Student: How does a nanobody hold a mostly helical surface where greasy side chains lie among charged and polar ones? That is the problem posed by this target, a phage-like protein from Bacillota.

The target sequence is: MEIVLKINGKDKTYTAGFISARMVRRTIEVSKEVNFDNILPEELDKLMDYIVELFGNQFTRDELYDGLASKDLIPTITKCINEVVGEVSSVTAGEGKNE

The starting nanobody is: QVQLQESGGGLVQPGGSLRLSCAASGFTVRNSYMSWVRQAPGEGREWVSSIMSRAGYIYYADSVKGRFTIARDNVKNTLYLLMDSLKSDDTAVYYCARWEIDDESGLTFYWGQGTQVTVSS

Predicted structure:
Amino acid sequence: MEIVLKINGKDKTYTAGFISARMVRRTIEVSKEVNFDNILPEELDKLMDYIVELFGNQFTRDELYDGLASKDLIPTITKCINEVVGEVSSVTAGEGKNE
Amino acid sequence: QVQLQESGGGLVQPGGSLRLSCAASGFTVRNSYMSWVRQAPGEGREWVSSIMSRAGYIYYADSVKGRFTIARDNVKNTLYLLMDSLKSDDTAVYYCARWEIDDESGLTFYWGQGTQVTVSS
Repeated sequence: MEIVLKINGKDKTYTAGFISARMVRRTIEVSKEVNFDNILPEELDKLMDYIVELFGNQFTRDELYDGLASKDLIPTITKCINEVVGEVSSVTAGEGKNE
Repeated sequence: QVQLQESGGGLVQPGGSLRLSCAASGFTVRNSYMSWVRQAPGEGREWVSSIMSRAGYIYYADSVKGRFTIARDNVKNTLYLLMDSLKSDDTAVYYCARWEIDDESGLTFYWGQGTQVTVSS
């Protein structure tokens, strides 16, 4: 999973290749704490901290806020959550070996 | 009880188009986290697209972005996947999924039976 942030006027690409069980737990926690139908500012901070953790702290929350174009904010949050959920379904419930 | 039934799969030539449908009962698609997930023979499941919550936040995997469109019809309680510019790599069984997060169960998945999409090259 990749993210592109504008850092010091340049696009930098970061990769989260390994999704730990801790990040699965964090995805569940943040998804329960945030009302996705009406995201409040403090909830948005939680989502940003979650993304920073997911990418192994390769960038700070401020760098994430400042490096994402405003149009990419919601799509990026949605992508991160869905890719972790997809990983869980592949390991636990989503094995389709008798299809 | 939650039920999901996919339809609209078939055989199509590369560059062709298909529309998949997922008829839902036992819950409302408008208020749900829903996804299309595909599985090629001998492969793991690939998360293709999602639409989340009443606000309708949308996700696409990079492999399908710009070619596939997820949509929902709240009157018919149906989820759609519009697939354009199909490639042989899109050949798979496509599943409709509903997922939710609650205090008791954590993350729970409900799956349909799947519909076969075959892109012959």

Tutor: Everything we say about binding, structures and outcomes alike, is computed rather than measured. Numbering runs sequentially along each chain, not by an antibody scheme, and all edits are in the binder.

Student: Round one makes S35T and Y57M. Ser35 in CDR1 grazes target Asn82. Tyr57 in CDR2 hydrogen-bonds to the target's Phe36 backbone and rests against Phe36, Ile39 and Ile74. Would this variant lose grip?

Tutor: Yes, its predicted grip loosens greatly. No reliable pose emerges, so neither edit can be singled out.

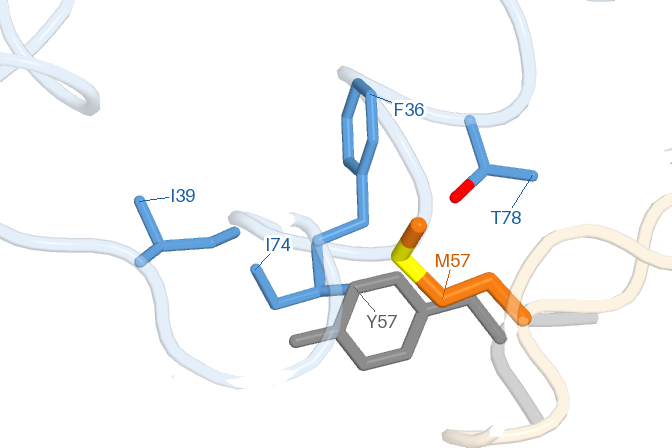
Y57M beside target Phe36, Ile39 and Ile74, with the old side chain gray, the new one orange and target residues blue. Each close-up shows one of several predicted models, with close polar atoms joined by dashes; the description keeps to bonds found in a majority of the models.

Student: Round two makes S53G and S105D. Ser53 in CDR2 hydrogen-bonds to target Asp37, while Ser105 in CDR3 has no steady partner. Is this a stronger binder?

Tutor: No, it is predicted to be far weaker, with an uncertain pose. Glycine has no hydroxyl to offer that aspartate, which may contribute.

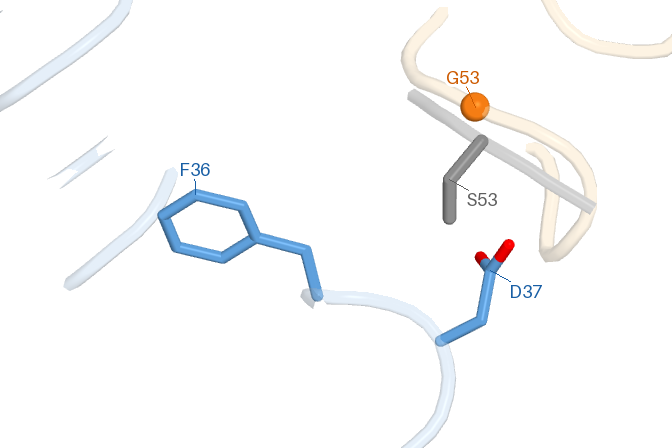
S53G beside target Phe36 and Asp37.

Student: Round three pairs S53N with Y59K. Tyr59 in CDR2 lies against target Lys79, Asn82 and Glu83. What happens to affinity?

Tutor: Computed affinity drops sharply, and the placement is unreliable. Asparagine may not fit the serine's spot, and lysine trades a broad ring for a positive charge near target Lys79.

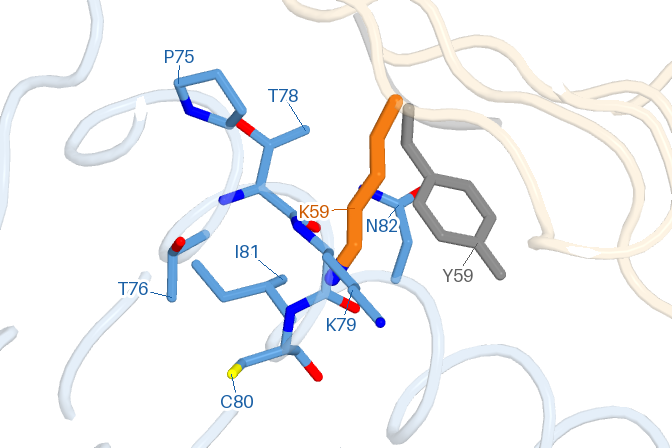
Y59K laid onto the earlier pose, near target Thr78, Lys79 and Asn82.

Student: Round four combines Y57L, beside target Phe36, with G106Q and T108V, at CDR3 positions lacking steady contacts. Would you expect that to help?

Tutor: No, it should hinder engagement. Without a trustworthy pose, the cause stays open.

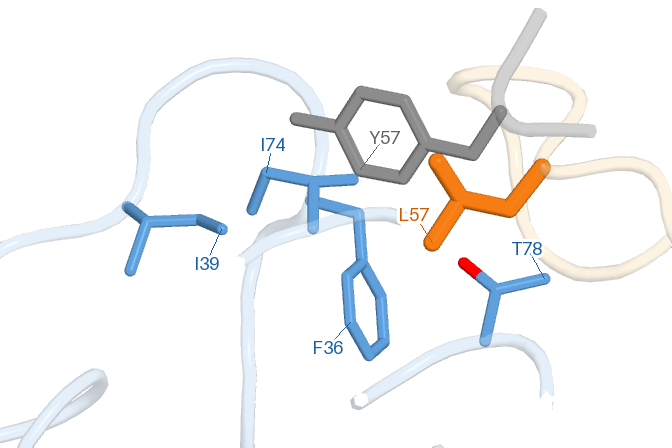
Y57L beside target Phe36, Ile39 and Ile74.

Student: Round five makes Y33L and D103W. Tyr33 in CDR1 brushes target Phe36, and Asp103 in CDR3 forms a salt bridge with target Lys32. Would the grip loosen?

Tutor: Yes, greatly, in a prediction with no dependable pose. Tryptophan cannot keep the charge pairing, which is one plausible cost.

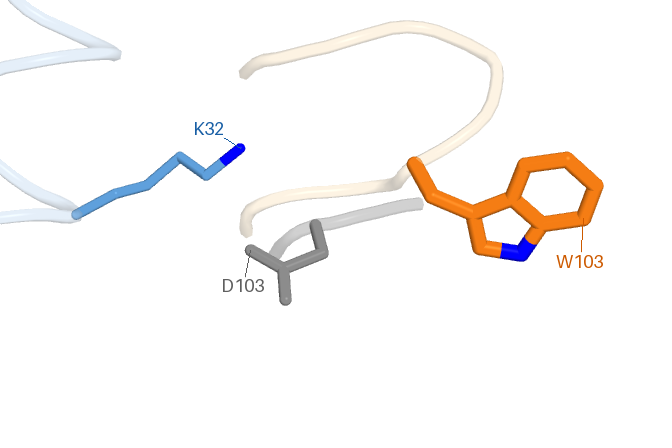
D103W laid onto the earlier pose, near target Lys32.

Student: Round six makes S53G and Y59V, changing the partners of target Asp37 and of the helix around Asn82. Does it beat the best design so far?

Tutor: No, modelled binding is weaker and the pose unsettled. Losing both a hydroxyl and a ring probably leaves less to hold with.

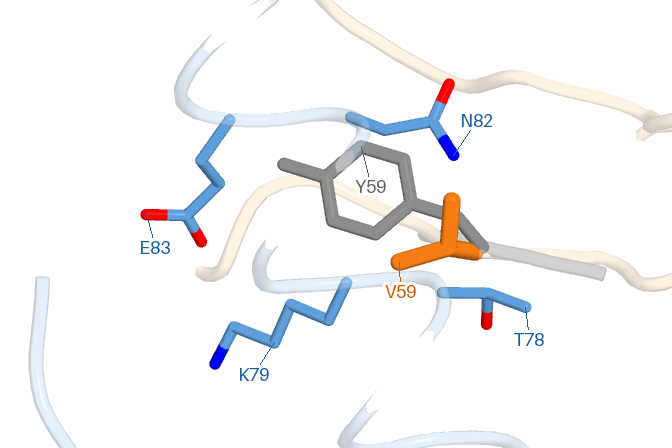
Y59V beside target Lys79, Asn82 and Glu83.

Student: Round seven brings S35D, near target Asn82, and R54T. Arg54 in CDR2 bonds through its backbone to target Asp37. What does that do to affinity?

Tutor: It greatly reduces predicted affinity, leaving no clear pose. Threonine could keep a backbone bond in principle, but may alter the loop, and the new aspartate may be costly to bury.

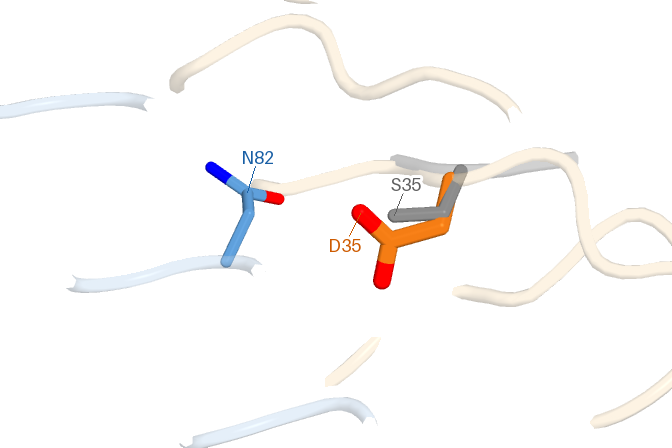
S35D laid onto the earlier pose, near target Asn82.

Student: Round eight, Y57L with Y59R, replaces the tyrosines facing target Phe36 and Lys79. Should that help?

Tutor: No, it is expected to hinder binding badly. The geometry is uncertain, though arginine near that lysine could be repelled.

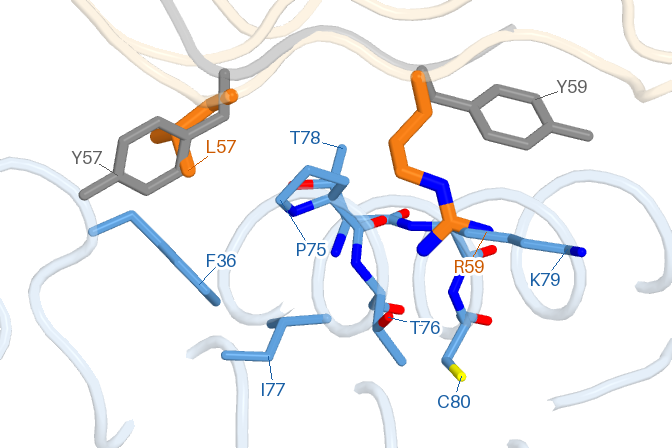
Y57L and Y59R laid onto the earlier pose, near target Phe36, Thr78 and Lys79.

Student: Round nine makes S53K, facing target Asp37, and F109V. Phe109 in CDR3 covers target Val85 and Ser89. Would it lose grip?

Tutor: Yes, the computed grip is far looser, with no credible pose. Lysine may be too long despite its complementary charge, and valine too short.

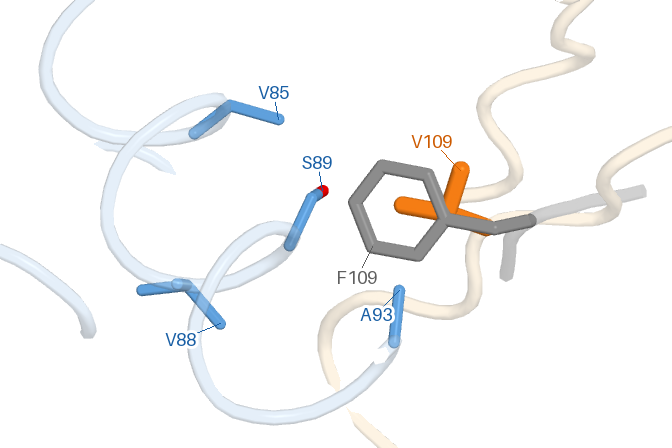
F109V beside target Val85, Val88 and Ser89.

Student: Round ten, still from the starting design, makes I101V, S105Y and T108V. Of these CDR3 residues, only Ile101 has steady contacts, with target Ile28 and Lys32. Is the variant stronger?

Tutor: Yes, it is predicted to be stronger, and becomes the best design so far. Val101 keeps both contacts, Tyr105 skims target Lys97, and Val108 has no steady partner. These contacts don't explain the gain.

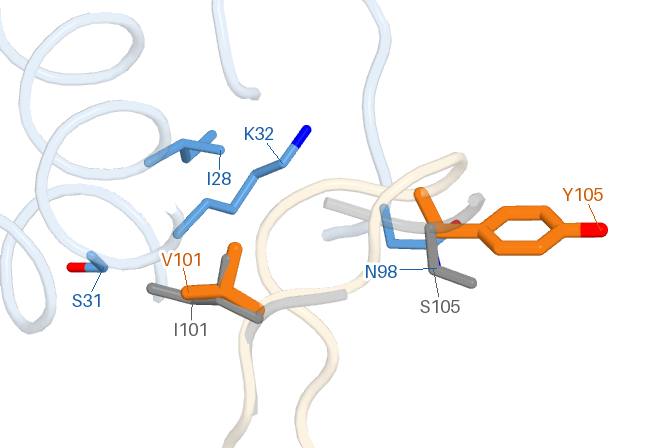
I101V and S105Y with target Ile28, Ser31, Lys32 and Asn98.

Student: Round eleven adds E104D and G106Q in CDR3. Glu104 has no lasting contact, and Gly106 now grazes target Ile28. How does affinity respond?

Tutor: Modelled affinity rises, so both edits stay. Neither new residue holds the target, but binder Tyr105 settles against target Ile28, Glu29 and Lys32, while binder Phe109 loses contact with target Val88. The edits may work indirectly, by reshaping the loop.

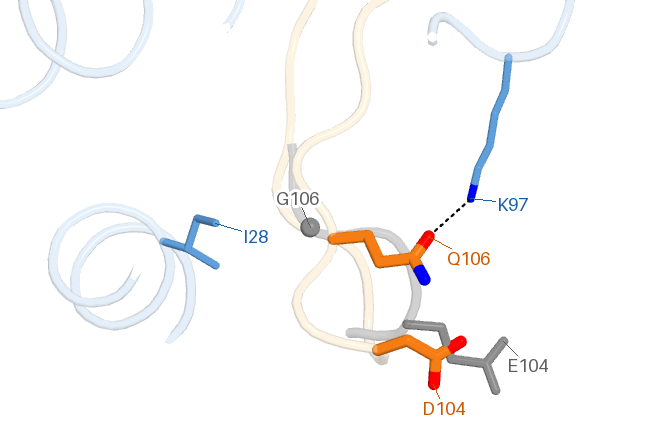
G106Q and E104D with target Ile28 and Lys97.

Student: Round twelve makes S53A, Y57F and Y110D. Ser53 and Tyr57 hydrogen-bond to target Asp37 and Phe36, and Tyr110 in CDR3 brushes target Lys97 and Asn98. Would you expect a benefit?

Tutor: No, engagement should suffer severely, and the pose is doubtful. Two bonding hydroxyls vanish as a charge arrives, so the blame cannot be divided.

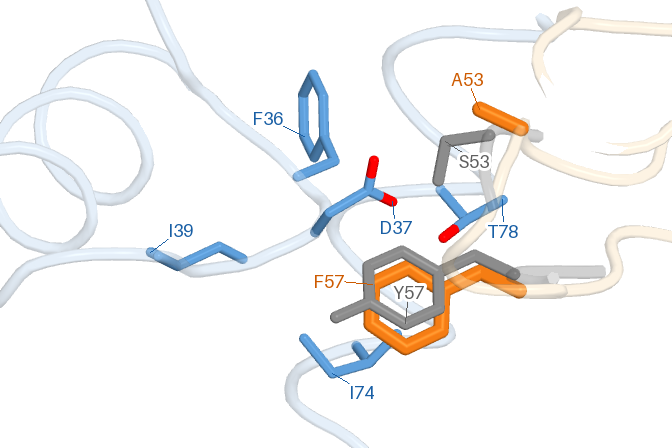
Y57F and S53A laid onto the earlier pose, near target Phe36, Asp37 and Ile74.

Student: Round thirteen makes R30S and Y57L. Arg30 in CDR1 has no steady contact, while Tyr57 has its hydrogen bond and lies against target Phe36 and Ile74. Would the grip loosen?

Tutor: No, the predicted grip tightens, and both edits carry forward. Leu57 loses the bond but keeps both packing partners, Ser30 stays free, and binder Tyr33 gains a hydrogen bond to the target's Ser31 backbone. Nonpolar packing seems sufficient at 57. Yet Y57L also appears in two losing variants, so its companions apparently matter.

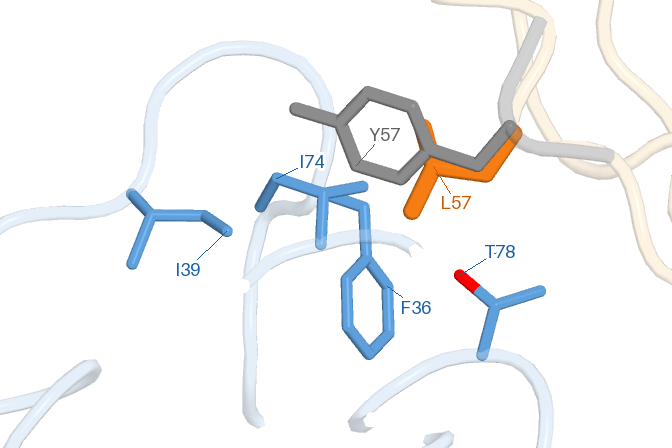
Y57L with target Phe36, Ile39, Ile74 and Thr78.

Student: Round fourteen makes S53R, I58F and D103A. Ser53 bonds to target Asp37, Ile58 in CDR2 grazes target Thr78, and Asp103 pairs with target Lys32. Is this stronger than the best design so far?

Tutor: No, it is computed to be far weaker. All three new residues merely brush those partners. Binder Tyr59 gains target Thr78, but framework Trp47 loses its bond to target Asn82. The missing polar links probably account for the drop.

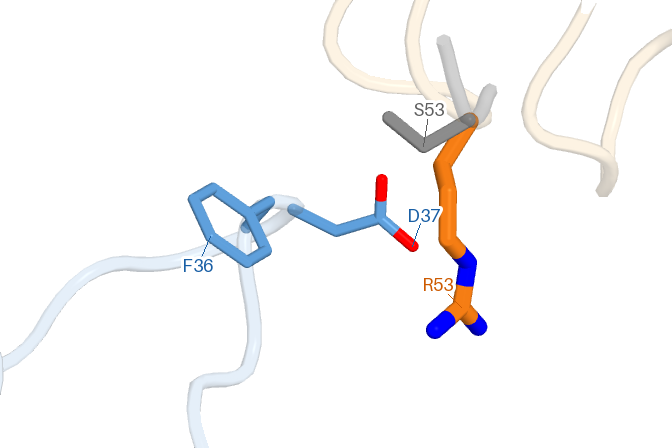
S53R beside target Phe36 and Asp37.

Student: Round fifteen makes S50N, D102T and L107V. Ser50 in CDR2 hydrogen-bonds to target Asn82. In CDR3, Asp102 skims target Lys32, and Leu107 nestles against target Ile28, Val85 and Val88. What becomes of affinity?

Tutor: Predicted affinity falls steeply, with no reliable placement. Asparagine may crowd the serine's site, and valine may not span that greasy patch.

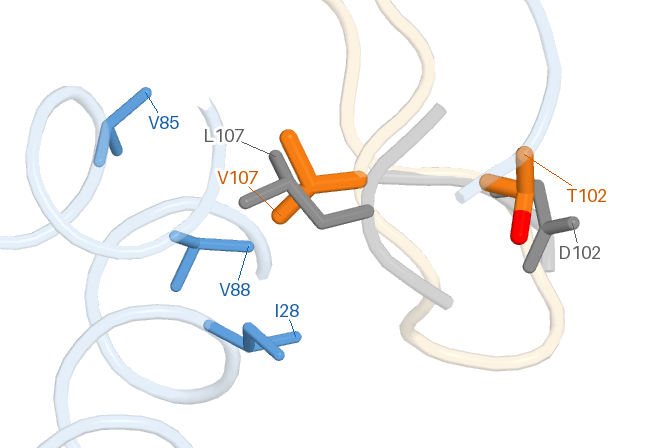
L107V and D102T with target Ile28, Val85 and Val88.

Student: Round sixteen makes Y33R and L57Y. Tyr33 bonds to the target's Ser31 backbone and leans on Phe36, while Leu57 meets target Phe36 and Ile74. Would that help?

Tutor: No, it is expected to hinder binding. Arg33 keeps the bond but packs against target Ser31 instead of Phe36. Tyr57 regains its bond, and binder Met52 and Trp99 add contacts. Perhaps losing the ring at 33 outweighs those gains, though neither edit is isolated.

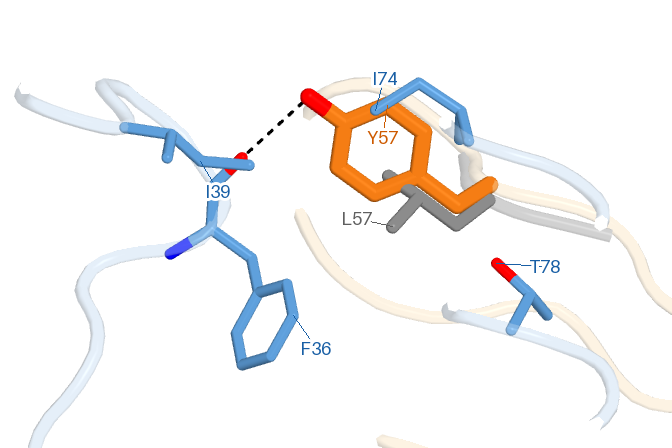
L57Y beside target Phe36, Ile39 and Ile74.

Student: Round seventeen makes M52F and V101I. Met52 in CDR2 lightly touches target Thr78, Ile81 and Asn82, and Val101 sits against target Ile28 and Lys32. Would it lose grip?

Tutor: Yes, the modelled grip loosens greatly and the pose is uncertain. Isoleucine fits at 101 in the starting design, so the rigid phenylalanine is the likelier culprit.

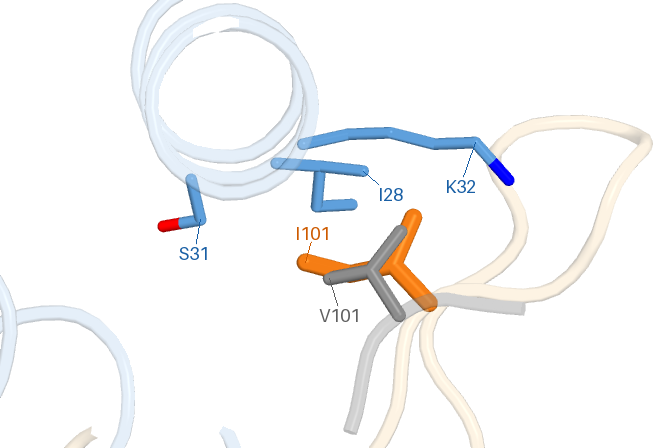
V101I beside target Ile28, Ser31 and Lys32.

Student: Round eighteen makes S50T, Y59F and D102Y. Ser50 and Tyr59 both meet target Asn82, and Asp102 grazes target Lys32. Is it a stronger binder?

Tutor: No, it is predicted to be much weaker. Thr50 loses the hydrogen bond, Phe59 swaps target Lys79 and Glu83 for Thr78, and Tyr102 stays marginal. The pose shifts, and binder Arg54 and Ala55 lose their backbone bonds to target Asp37. Small changes along the helix may displace CDR2.

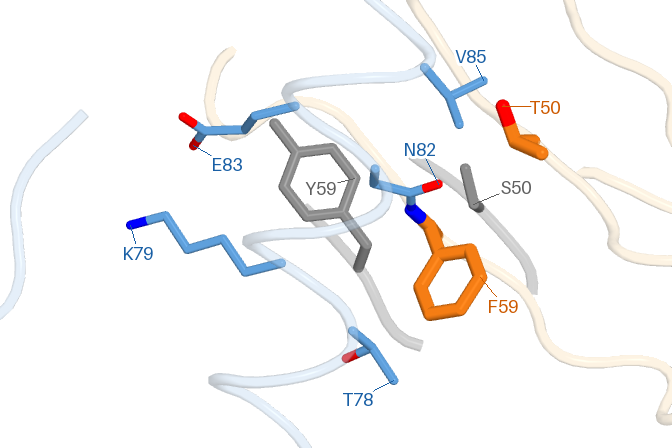
Y59F and S50T with target Thr78, Lys79, Asn82 and Glu83.

Student: Round nineteen makes Y33R and L57Y, both beside target Phe36, plus Y105D. Tyr105 lies across target Ile28, Glu29, Lys32 and Glu33, hydrogen-bonding to the last. What does that do to affinity?

Tutor: It reduces computed affinity. Arg33 again leaves target Phe36, while Tyr57 bonds to it. Asp105 contacts only target Lys32, forming a salt bridge as binder Asp103 loses its own, and binder Trp47 loses its bond to target Asn82. The new charge seems merely to relocate a bridge, though the other two edits lose even without it.

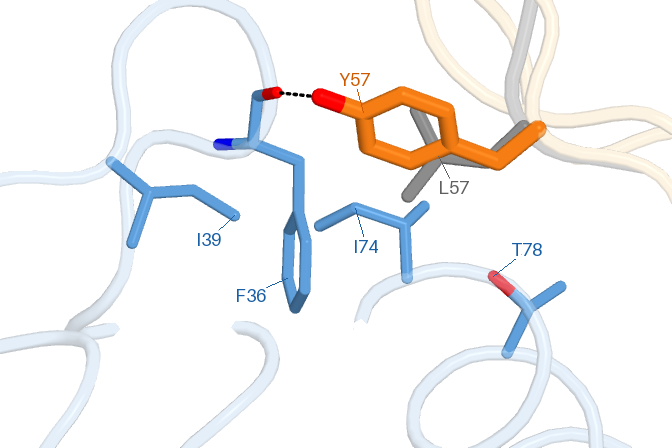
L57Y with target Phe36, Ile39, Ile74 and Thr78.

Student: Which design is best overall?

Tutor: The one from round thirteen, carrying R30S, Y57L, I101V, E104D, S105Y, G106Q and T108V. It is predicted to bind far better than the start, with a confidently modelled interface.

Its sequence is: QVQLQESGGGLVQPGGSLRLSCAASGFTVSNSYMSWVRQAPGEGREWVSSIMSRAGLIYYADSVKGRFTIARDNVKNTLYLLMDSLKSDDTAVYYCARWEVDDDYQLVFYWGQGTQVTVSS

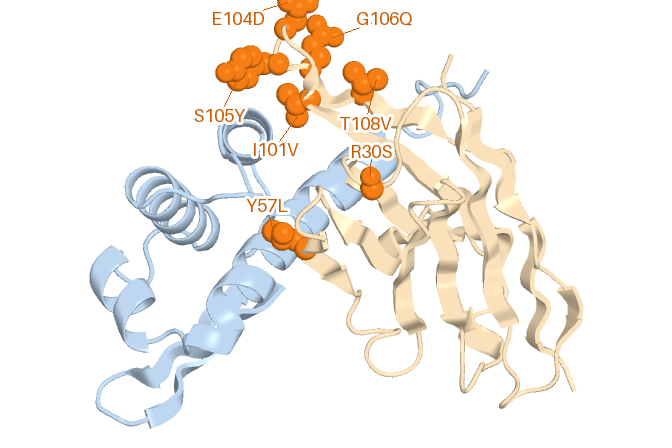
The final complex, with the target pale blue, the binder pale orange and side chains that differ from the start as orange spheres.

Student: So what does this target want from a binder?

Tutor: The predictions favor precise polar links around nonpolar packing. Target Asp37 takes a small hydroxyl from binder Ser53, backbone bonds from Arg54 and Ala55, and a salt bridge from Arg54. Target Asn82 takes hydrogen bonds from binder Ser50 and Trp47, and target Lys32 pairs with binder Asp103.

For packing, they favor binder Tyr33 and Leu57 around target Phe36, Tyr59 along the target helix at Lys79, and Val101 and a broad Tyr105 over target Ile28 and Lys32. The binder's bulky Trp47, Trp99, Leu107 and Phe109 cover target Val85.

Because edits come in groups, the warnings are inferences: avoid replacing the binder's serines at 50 and 53 or its tyrosine at 59, removing the charge at 103, putting a ring at 52, or shrinking 107 and 109.